Mutational analysis of a nanobody designed against an Agenet-like domain-containing protein

The target was an Agenet-like domain-containing protein from Cyanophyceae.

Target sequence: MNVTTIAFTSSTSEAPQYVFGDRVAVKDMCEPQYWATGRVVGLRIDEVYQPGWWYTVQLDLPNGFAEEYVQIDLIPEAQIPTLQEQWRLKA

Starting nanobody, numbered sequentially along the chain: QVQLQESGGGLVQAGGSLRLSCAASGSVFSIRNAGWYRQAPGKEREFVAGITLFGRTNYADSVKGRFTISRDNDTVYLQMNSLKPEDTAVYYCAARITLPSNPDYSDIYWGQGTQVTVSS

This is the structural model for those sequences.
């Protein structure tokens, strides 16, 4: 097993909700089962536009596309089945 | 207080085109993602198209190749081409929006809807 440890200097006391390797989904307007999913490959703190933790997510797309998201844009991939059931009941 | 307002609906002949617009009123920090839903009488509301902050799009199979969603910072658009009678519905704009007063929180806002009627 290969392990990489990365340390940050933080201006906030809040721990990140996600860490390297976590599986996440990106909130969208379509049904939750179709939201893009990926793996967290980077973390940083922003102090200007939207203070708090930002996450680089490598999406499960053919081109390996990666984008940055804030915590409010993400949810654990494991929650998708519950969200999809809630979606179906509200239809 | 933020409200979404649709415009561009109306009556059009089959094969025609319409362009819907959705703008937010009030003070908005950012639109995280947005989309269009539609509901025909007696049917369940259905997803039509969505666009993320960075421009990734999703479409219902029934509109792929005919409809195009796009956005600038403040406005979301739906270009509807090759319209069919079965596209007749009330079209709703929806968006996840962050406000300047609380950038750590987003919520979903809905428009009141705009009627699209496609005559055969």
């Amino acid at each position: 097993m290969n392990v990489t440890t990365i340390a940050f200097t933080s201006s906030t006391s809040e721990a990140p909700q996600y860490v390297f390797g976590d599986r996440v989904a990106v909130k969208d307007m379509c049904e939750p089962q179709y939201w893009a999913t990926g793996r967290v490959v980077g973390l940083r703190i922003d102090e200007v536009y939207q203070p708090g933790w930002w996450y680089t997510v490598q999406l499960d797309l053919p081109n390996g596309f990666a984008e940055e998201y804030v915590q409010i844009d993400l949810i654990p991939e494991a929650q998708i089945p519950t969200l999809q059931e809630q979606w179906r009941l509200k239809a | 207080q933020v409200q979404l307002q649709e415009s561009g609906g109306g009556l059009v002949q089959a094969g025609g085109s319409l362009r819907l617009s959705c703008a937010a009123s009030g003070s908005v920090f950012s639109i995280r993602n947005a989309g269009w839903y539609r509901q025909a009488p007696g049917k369940e509301r259905e997803f039509v198209a969505g666009i993320t902050l960075f421009g990734r799009t999703n479409y219902a199979d029934s509109v792929k190749g005919r409809f195009t969603i796009s956005r600038d910072n403040d406005t979301v658009y739906l270009q509807m081409n090759s319209l069919k009678p079965e596209d007749t519905a009330v079209y709703y704009c929806a968006a996840r929006i962050t406000l300047p007063s609380n950038p750590d929180y987003s919520d979903i806002y809905w428009g009141q809807g705009t009627q699209v009627t496609v005559s055969s």

All structures and binding outcomes were predictions from modeled interfaces, not measurements.

The first variant, p.Phe29Glu/p.Gly35Lys/p.Phe54Val, altered two nanobody loops. In CDR1, Phe29 had grazed target Tyr49 and Gln50, and Gly35 target Met29, while Phe54 in CDR2 had rested against target Glu67 and Tyr69. The variant scored far below the starting design. It could not be placed reliably on the target, and lost aromatic packing was only one possible cause.

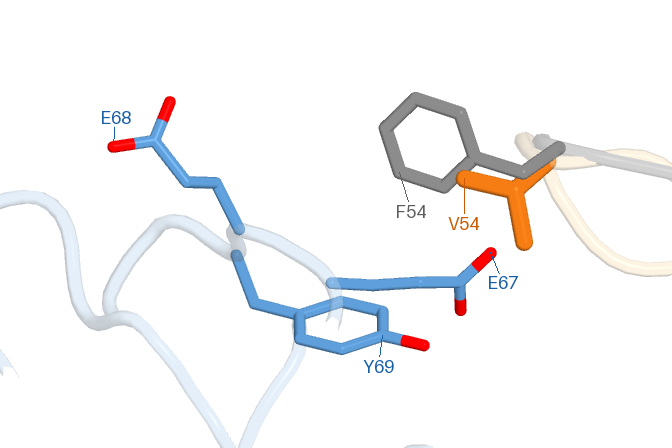
Mutation p.Phe54Val overlaid on the earlier pose, with the old side chain in gray, the new one in orange, and target Glu67, Glu68 and Tyr69 in blue. Each close-up shows one of several predicted models, with close polar atoms joined by dashes; some don't hold up in repeat predictions, and the text doesn't count them.

In p.Phe29Tyr/p.Gly35Ser/p.Arg56Glu/p.Asp104Pro, the same CDR1 positions changed along with CDR2 Arg56, which had formed a salt bridge with target Glu67, and CDR3 Asp104, which had brushed target Pro51 and Ile72. The set was computed to be strongly unfavorable. No dependable pose emerged, though reversing the charge at position 56 may have turned attraction into repulsion.

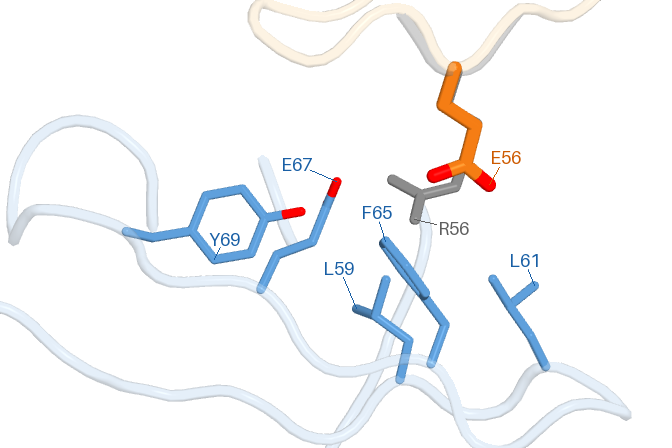
Mutation p.Arg56Glu overlaid on the earlier pose, near target Phe65, Glu67 and Tyr69.

The single mutation p.Ala94Phe enlarged a residue at the base of CDR3 that had lightly touched target Met29. It was predicted to be very harmful. The binding mode became uncertain, perhaps because a ring could not fit beside that methionine.

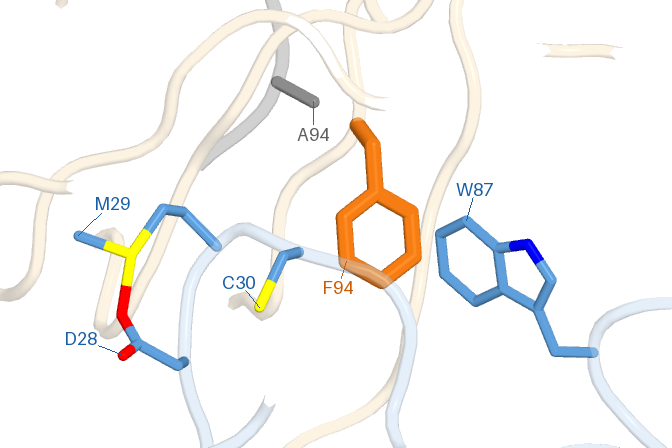
Mutation p.Ala94Phe with target Asp28, Met29, Cys30 and Trp87.

Variant p.Ala95Pro/p.Arg96Ser/p.Ser106Lys changed CDR3, where Arg96 had lain against target Lys27 and hydrogen-bonded to the backbone of target Asp28. Ala95 and Ser106 had just reached target Met29 and Ile72, respectively. It scored far below the current lead and lacked a credible pose. Either losing the arginine or constraining the backbone with proline could have contributed.

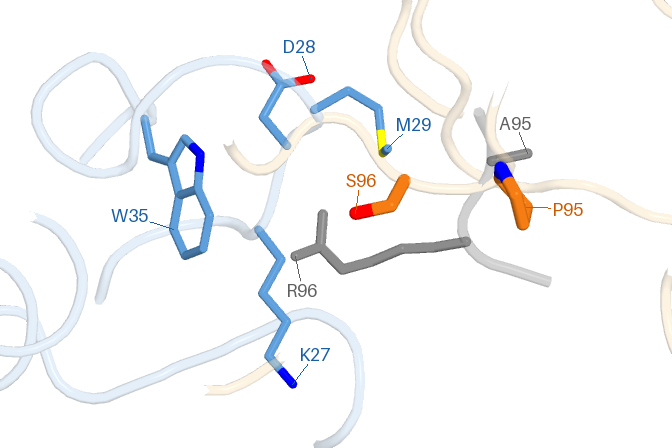
Mutations p.Ala95Pro/p.Arg96Ser overlaid on the earlier pose, near target Lys27, Asp28 and Met29.

Within CDR2, p.Phe54Tyr/p.Arg56Lys/p.Asn58Glu altered the ring beside target Tyr69, the arginine paired with target Glu67, and an asparagine that had hydrogen-bonded to target Asp28 and contacted target Cys30. The combination was computed to be highly unfavorable. Its contacts could not be assigned, but the glutamate may have been repelled by target Asp28.

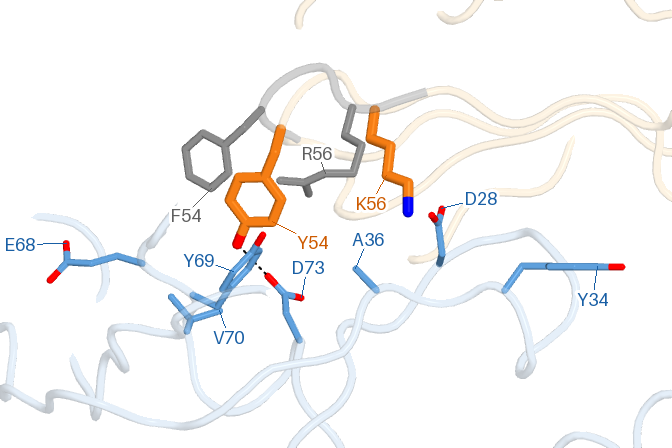
Mutations p.Phe54Tyr/p.Arg56Lys with target Asp28, Tyr34, Tyr69 and Asp73.

Only marginal contacts were involved in p.Phe29Val/p.Gly35Asn/p.Tyr105Phe/p.Ile108Val: Phe29 with target Tyr49 and Gln50, Gly35 and Ile108 with target Met29, and Tyr105 with target Ile72. The variant scored far below the current lead, with no trustworthy pose. Such light contacts did not explain the drop, although crowding at position 35 was possible.

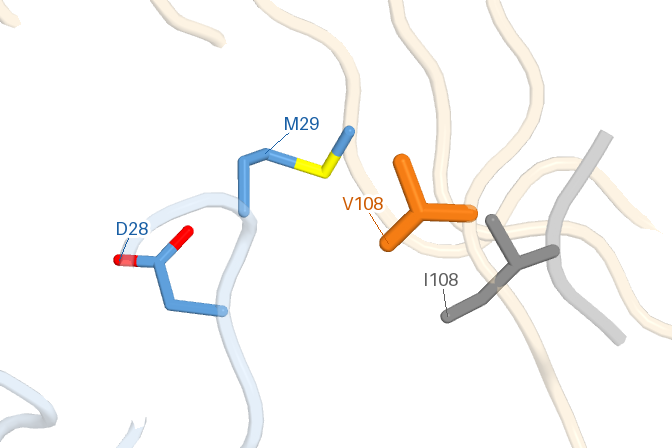
Mutation p.Ile108Val beside target Asp28 and Met29.

Next, p.Ala34Pro/p.Phe54Leu/p.Thr98Tyr/p.Ser106Asn replaced the CDR2 ring and residues that had skimmed target Met29 (Ala34) and target Ile72 (Thr98 and Ser106). It was predicted to be severely harmful. The complex was poorly defined, and a proline distorting the strand at the end of CDR1 was one candidate cause.

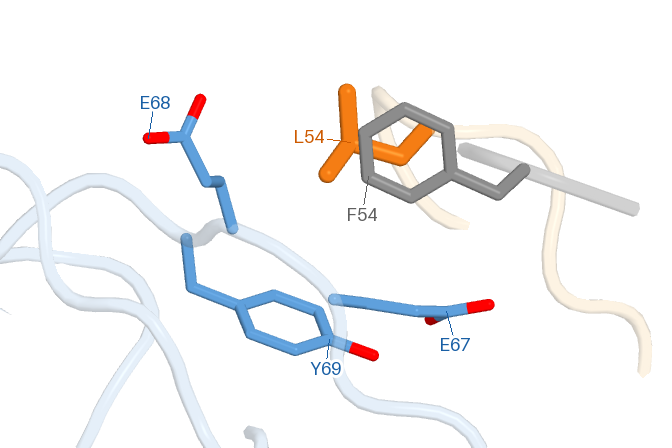
Mutation p.Phe54Leu with target Glu67, Glu68 and Tyr69.

Variant p.Phe54Ile/p.Asp104Arg/p.Ser106Asn exchanged the same ring, which had packed against target Glu67 and Tyr69, and two CDR3 residues at the edge of target Ile72. It scored below the current lead, though less severely than the preceding variants. Without a reliable pose, the effects of ring loss and charge reversal remained unclear.

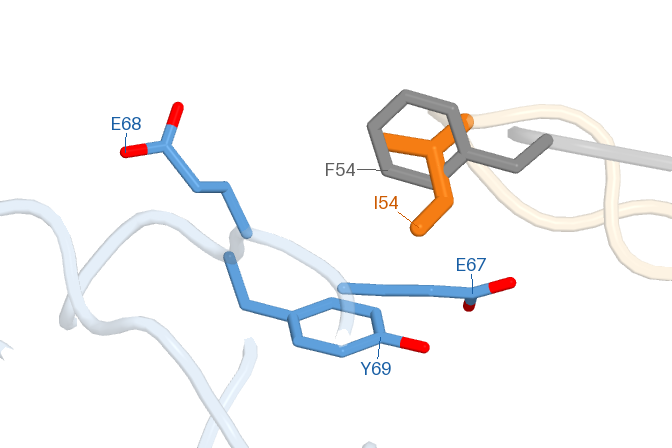
Mutation p.Phe54Ile beside target Glu67, Glu68 and Tyr69.

On its own, p.Arg96Met replaced the CDR3 arginine that had contacted target Lys27 and the backbone of target Asp28. This was computed to be strongly unfavorable, and the nanobody's placement became doubtful. Methionine is also long and flexible, so arginine's charge or hydrogen bonding probably mattered.

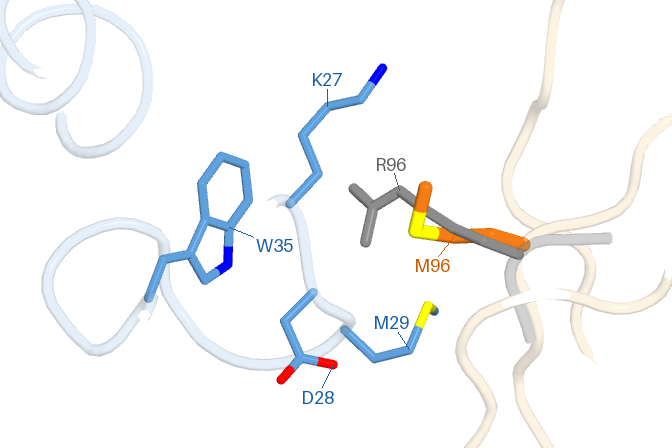
Mutation p.Arg96Met with target Lys27, Asp28, Met29 and Trp35.

Mutation p.Phe54Tyr added a hydroxyl to the CDR2 ring lying against target Glu67 and Tyr69. The variant scored above the starting design and became the current lead. Tyr54 packed against target Tyr69 and Asp73 and hydrogen-bonded to that aspartate and the backbone of target Val70, while binder Arg56 gained contact with target Ala36. The hydroxyl likely anchored the ring to polar groups without sacrificing its packing. The earlier drop with p.Phe54Tyr/p.Arg56Lys/p.Asn58Glu therefore probably involved one or both companion mutations.

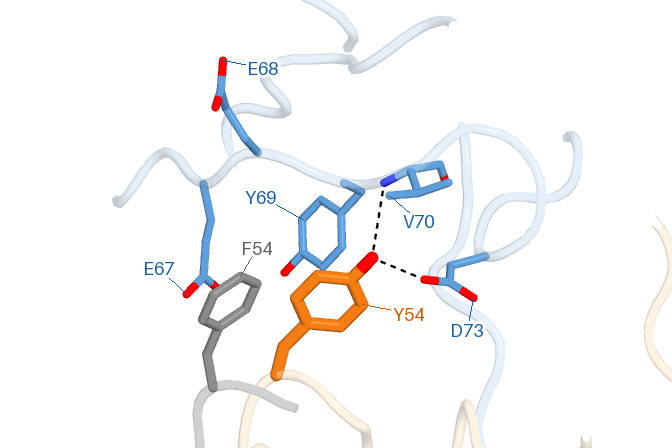
Mutation p.Phe54Tyr with target Glu67, Tyr69, Val70 and Asp73.

On this background, p.Gly35Met/p.Arg96Phe/p.Thr98Tyr enlarged residues bordering target Met29 and Ile72 and replaced Arg96, which now formed a salt bridge with target Asp73 while lying against the like-charged target Lys27. The set was predicted to be very harmful. No clear binding mode remained, plausibly because of added bulk and the lost salt bridge.

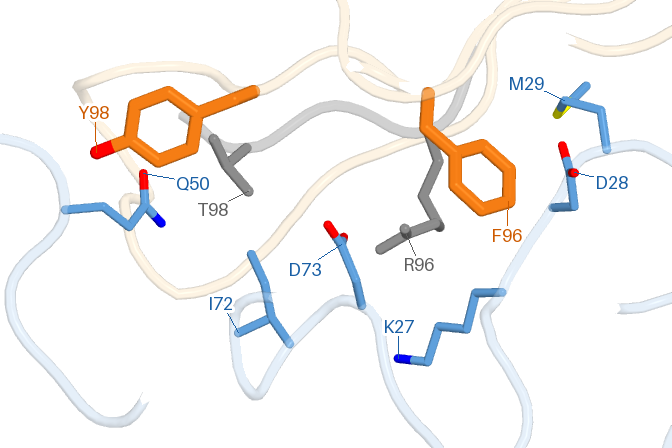
Mutations p.Arg96Phe/p.Thr98Tyr with target Lys27, Gln50, Ile72 and Asp73.

In p.Ile51Val/p.Tyr54Leu/p.Arg96Ile, a CDR2 residue that had grazed target Asp28 changed together with two partners of target Asp73. The variant scored far below the current lead. Its pose was unreliable, consistent with aliphatic side chains being unable to supply the polar bonds of Tyr54 and Arg96.

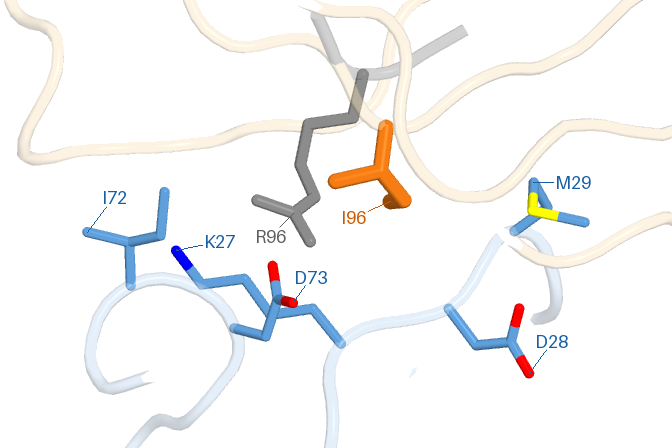
Mutation p.Arg96Ile near target Lys27, Ile72 and Asp73.

Mutation p.Gly35Tyr put a ring on the CDR1 position that had only just touched target Met29. It was computed to be highly unfavorable and gave no convincing complex. Every variant with a side chain here had fared poorly, suggesting that the target methionine needed the space left by glycine, although only tyrosine was tested alone.

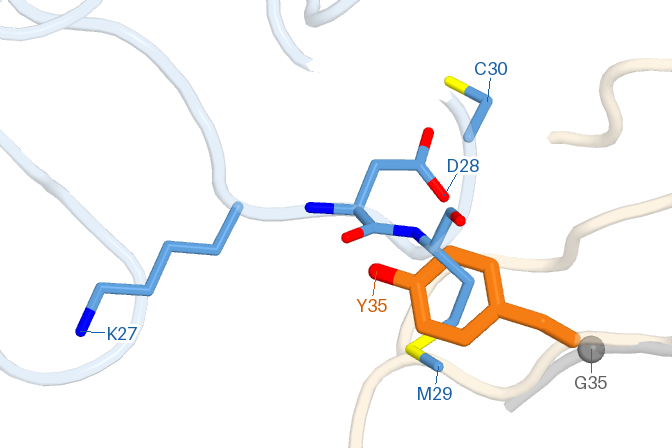
Mutation p.Gly35Tyr overlaid on the earlier pose, near target Asp28, Met29 and Cys30.

Variant p.Ala34Pro/p.Tyr54Phe/p.Ala95Leu changed two alanines on the fringe of target Met29 and removed the hydroxyl from the tyrosine bonded to target Val70 and Asp73. It scored far below the current lead and could not be positioned with confidence. Because the starting design had tolerated Phe54, the alanine replacements probably added to the loss.

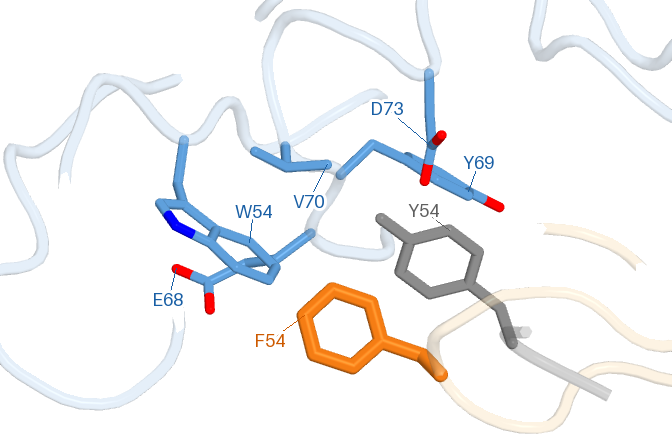
Mutation p.Tyr54Phe with target Trp54, Tyr69, Val70 and Asp73.

With p.Asn58Arg, a positive charge replaced the CDR2 amide that had hydrogen-bonded to target Asp28 and touched target Cys30. The mutation was predicted to be harmless but offered no clear gain and was not retained. Arg58 formed a salt bridge with target Asp28, kept contact with target Cys30 and hydrogen-bonded to the backbone of target Tyr34. Binder Arg56 lost its contact with target Ala36, so gains and losses may have canceled.

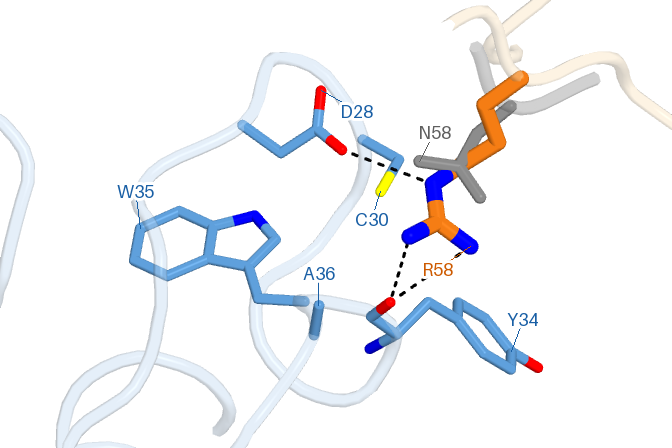
Mutation p.Asn58Arg with target Asp28, Cys30, Tyr34 and Ala36.

Variant p.Asn33His/p.Thr52Ser/p.Thr98Val spanned all three CDRs. Asn33 had hydrogen-bonded to the backbone of target Lys27 and contacted target Asp28 and Met29, Thr52 had rested on target Asp28, and Thr98 had brushed target Ile72. The set was computed to be unfavorable. His33 kept the backbone bond, but neither it nor Ser52 packed against target Asp28, and the nanobody shifted. Binder Tyr54 met target Trp54 but lost its contacts with target Tyr69 and Asp73. These losses apparently outweighed new contacts from binder Arg32 to target Gln50 and binder Arg96 to target Met29.

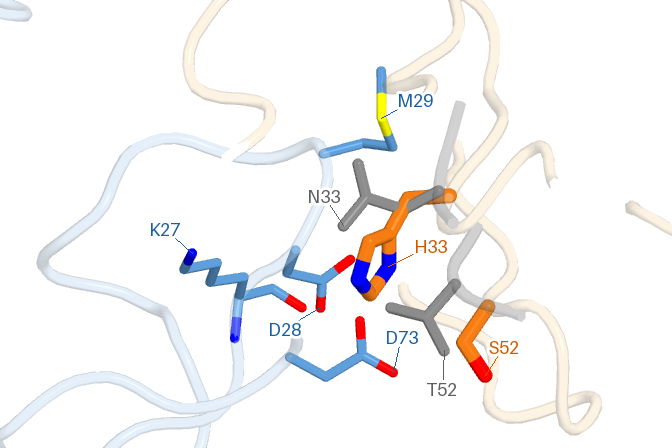
Mutations p.Asn33His/p.Thr52Ser with target Lys27, Asp28, Met29 and Asp73.

In p.Asn33Asp/p.Leu53Ile/p.Ile108Thr, the same CDR1 asparagine changed alongside CDR2 Leu53, which had no consistent target contact, and CDR3 Ile108, which had skimmed target Met29. Predicted to be helpful, all three mutations were carried forward. Asp33 stayed against target Asp28 and Met29 without the backbone bond, Ile53 just reached target Asp73, and Thr108 remained peripheral. Binder Arg32 gained packing against target Asp73, as did binder Ala94 against target Met29, while binder Arg56 left target Ala36. Closer seating may have explained the gain, which could not be assigned to any one mutation.

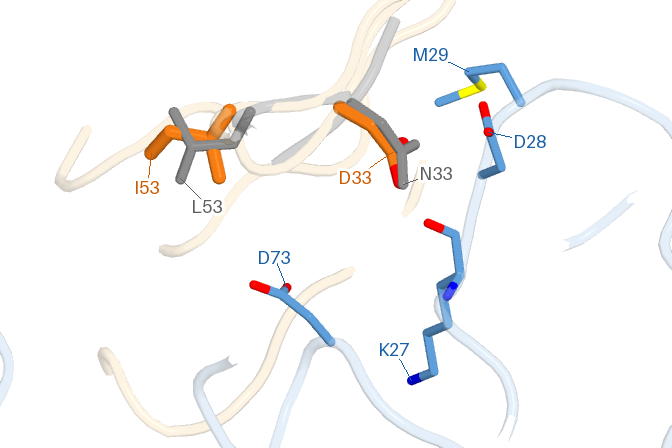
Mutations p.Asn33Asp/p.Leu53Ile near target Lys27, Asp28, Met29 and Asp73.

Variant p.Arg32Thr/p.Ile53Val/p.Tyr105Asp replaced the CDR1 arginine that had packed against target Ile72 and formed a salt bridge with target Asp73. Ile53 and Tyr105 had lightly touched target Asp73 and Ile72, respectively. It scored far below the current lead, with no dependable pose. Removing a positive charge and adding a negative one near target Asp73 was a plausible cause.

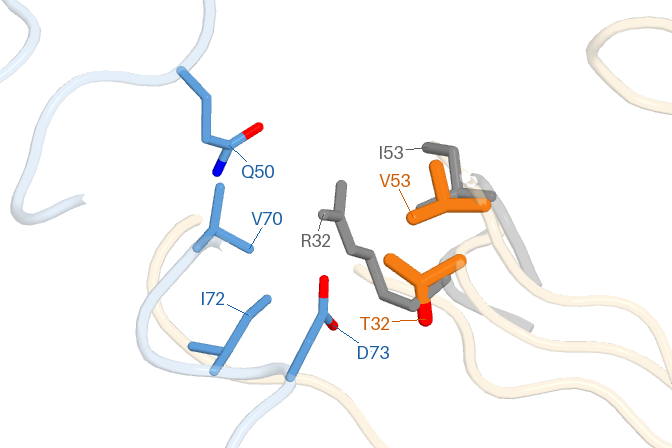
Mutations p.Arg32Thr/p.Ile53Val overlaid on the earlier pose, near target Gln50, Ile72 and Asp73.

The CDR3 variant p.Pro100Ala/p.Asp104Tyr/p.Ser106Thr/p.Asp107Glu altered Asp104, which had grazed target Pro51 and Ile72, Ser106, which had grazed target Ile72, and two residues without lasting target contacts. It scored above the current lead and replaced it. Tyr104 lay against target Pro51 and Gly52, and Thr106 against target Ile72, while Ala100 and Glu107 remained unengaged. In CDR1, Phe29 gained packing against target Gln50 and Pro51, and Ser30 hydrogen-bonded to target Gln50. Aromatic rings stack well on proline and threonine offers isoleucine a methyl group, so better packing was a likely reason, though no mutation was tested separately.

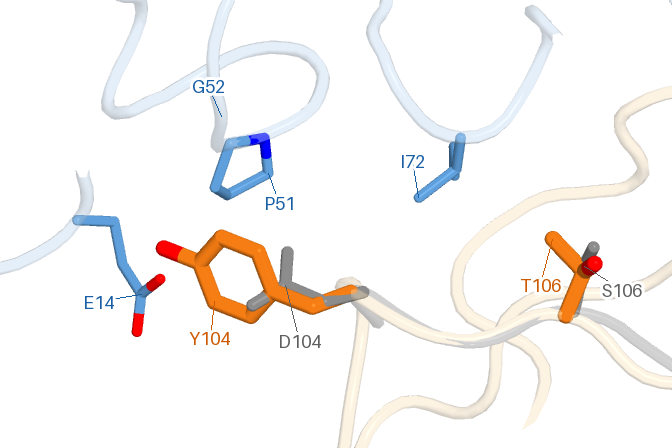
Mutations p.Asp104Tyr/p.Ser106Thr with target Pro51, Gly52 and Ile72.

This variant was the best overall and scored far above the starting design. It carried p.Asn33Asp/p.Leu53Ile/p.Phe54Tyr/p.Pro100Ala/p.Asp104Tyr/p.Ser106Thr/p.Asp107Glu/p.Ile108Thr, and its interface was modeled with confidence.

Final nanobody: QVQLQESGGGLVQAGGSLRLSCAASGSVFSIRDAGWYRQAPGKEREFVAGITIYGRTNYADSVKGRFTISRDNDTVYLQMNSLKPEDTAVYYCAARITLASNPYYTETYWGQGTQVTVSS

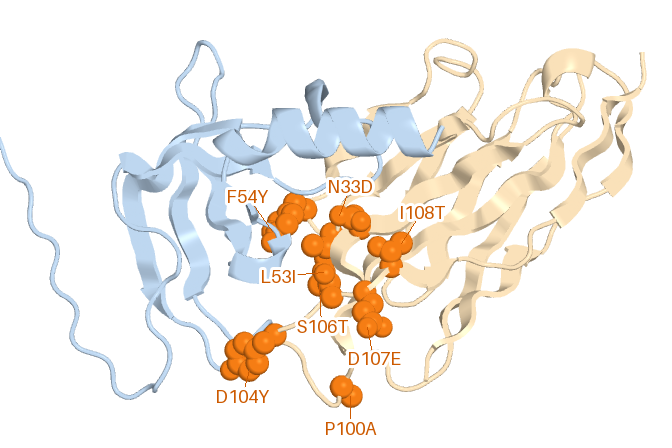
The final complex, with the target in pale blue, the nanobody in pale orange, and side chains that differ from the start as orange spheres.

Overall, the predictions favored a binder that surrounded target Asp73 with arginines at positions 32 and 96 and a tyrosine at 54, whose hydroxyl was the only gain traced to a single mutation. Around target Met29, they favored keeping binder Gly35 and Ala94 small, with Asp33 and framework Tyr37 and Phe47 completing the site and both rings also meeting target Trp87. Target Asp28 was served by binder Arg56, which had changed salt-bridge partner, and by a hydrogen-bond donor at 58, either asparagine or arginine. The preferred design also covered target Gln50 to Gly52 and Ile72 with binder Phe29, Ser30, Pro103, Tyr104 and Thr106. The predictions argued most directly against bulk at binder positions 35 and 94 and against losing Arg96. Aliphatic residues at 54, prolines at 34 or 95, acids at 56 or 58, and loss of Arg32 were also disfavored, though they were tested only in combinations.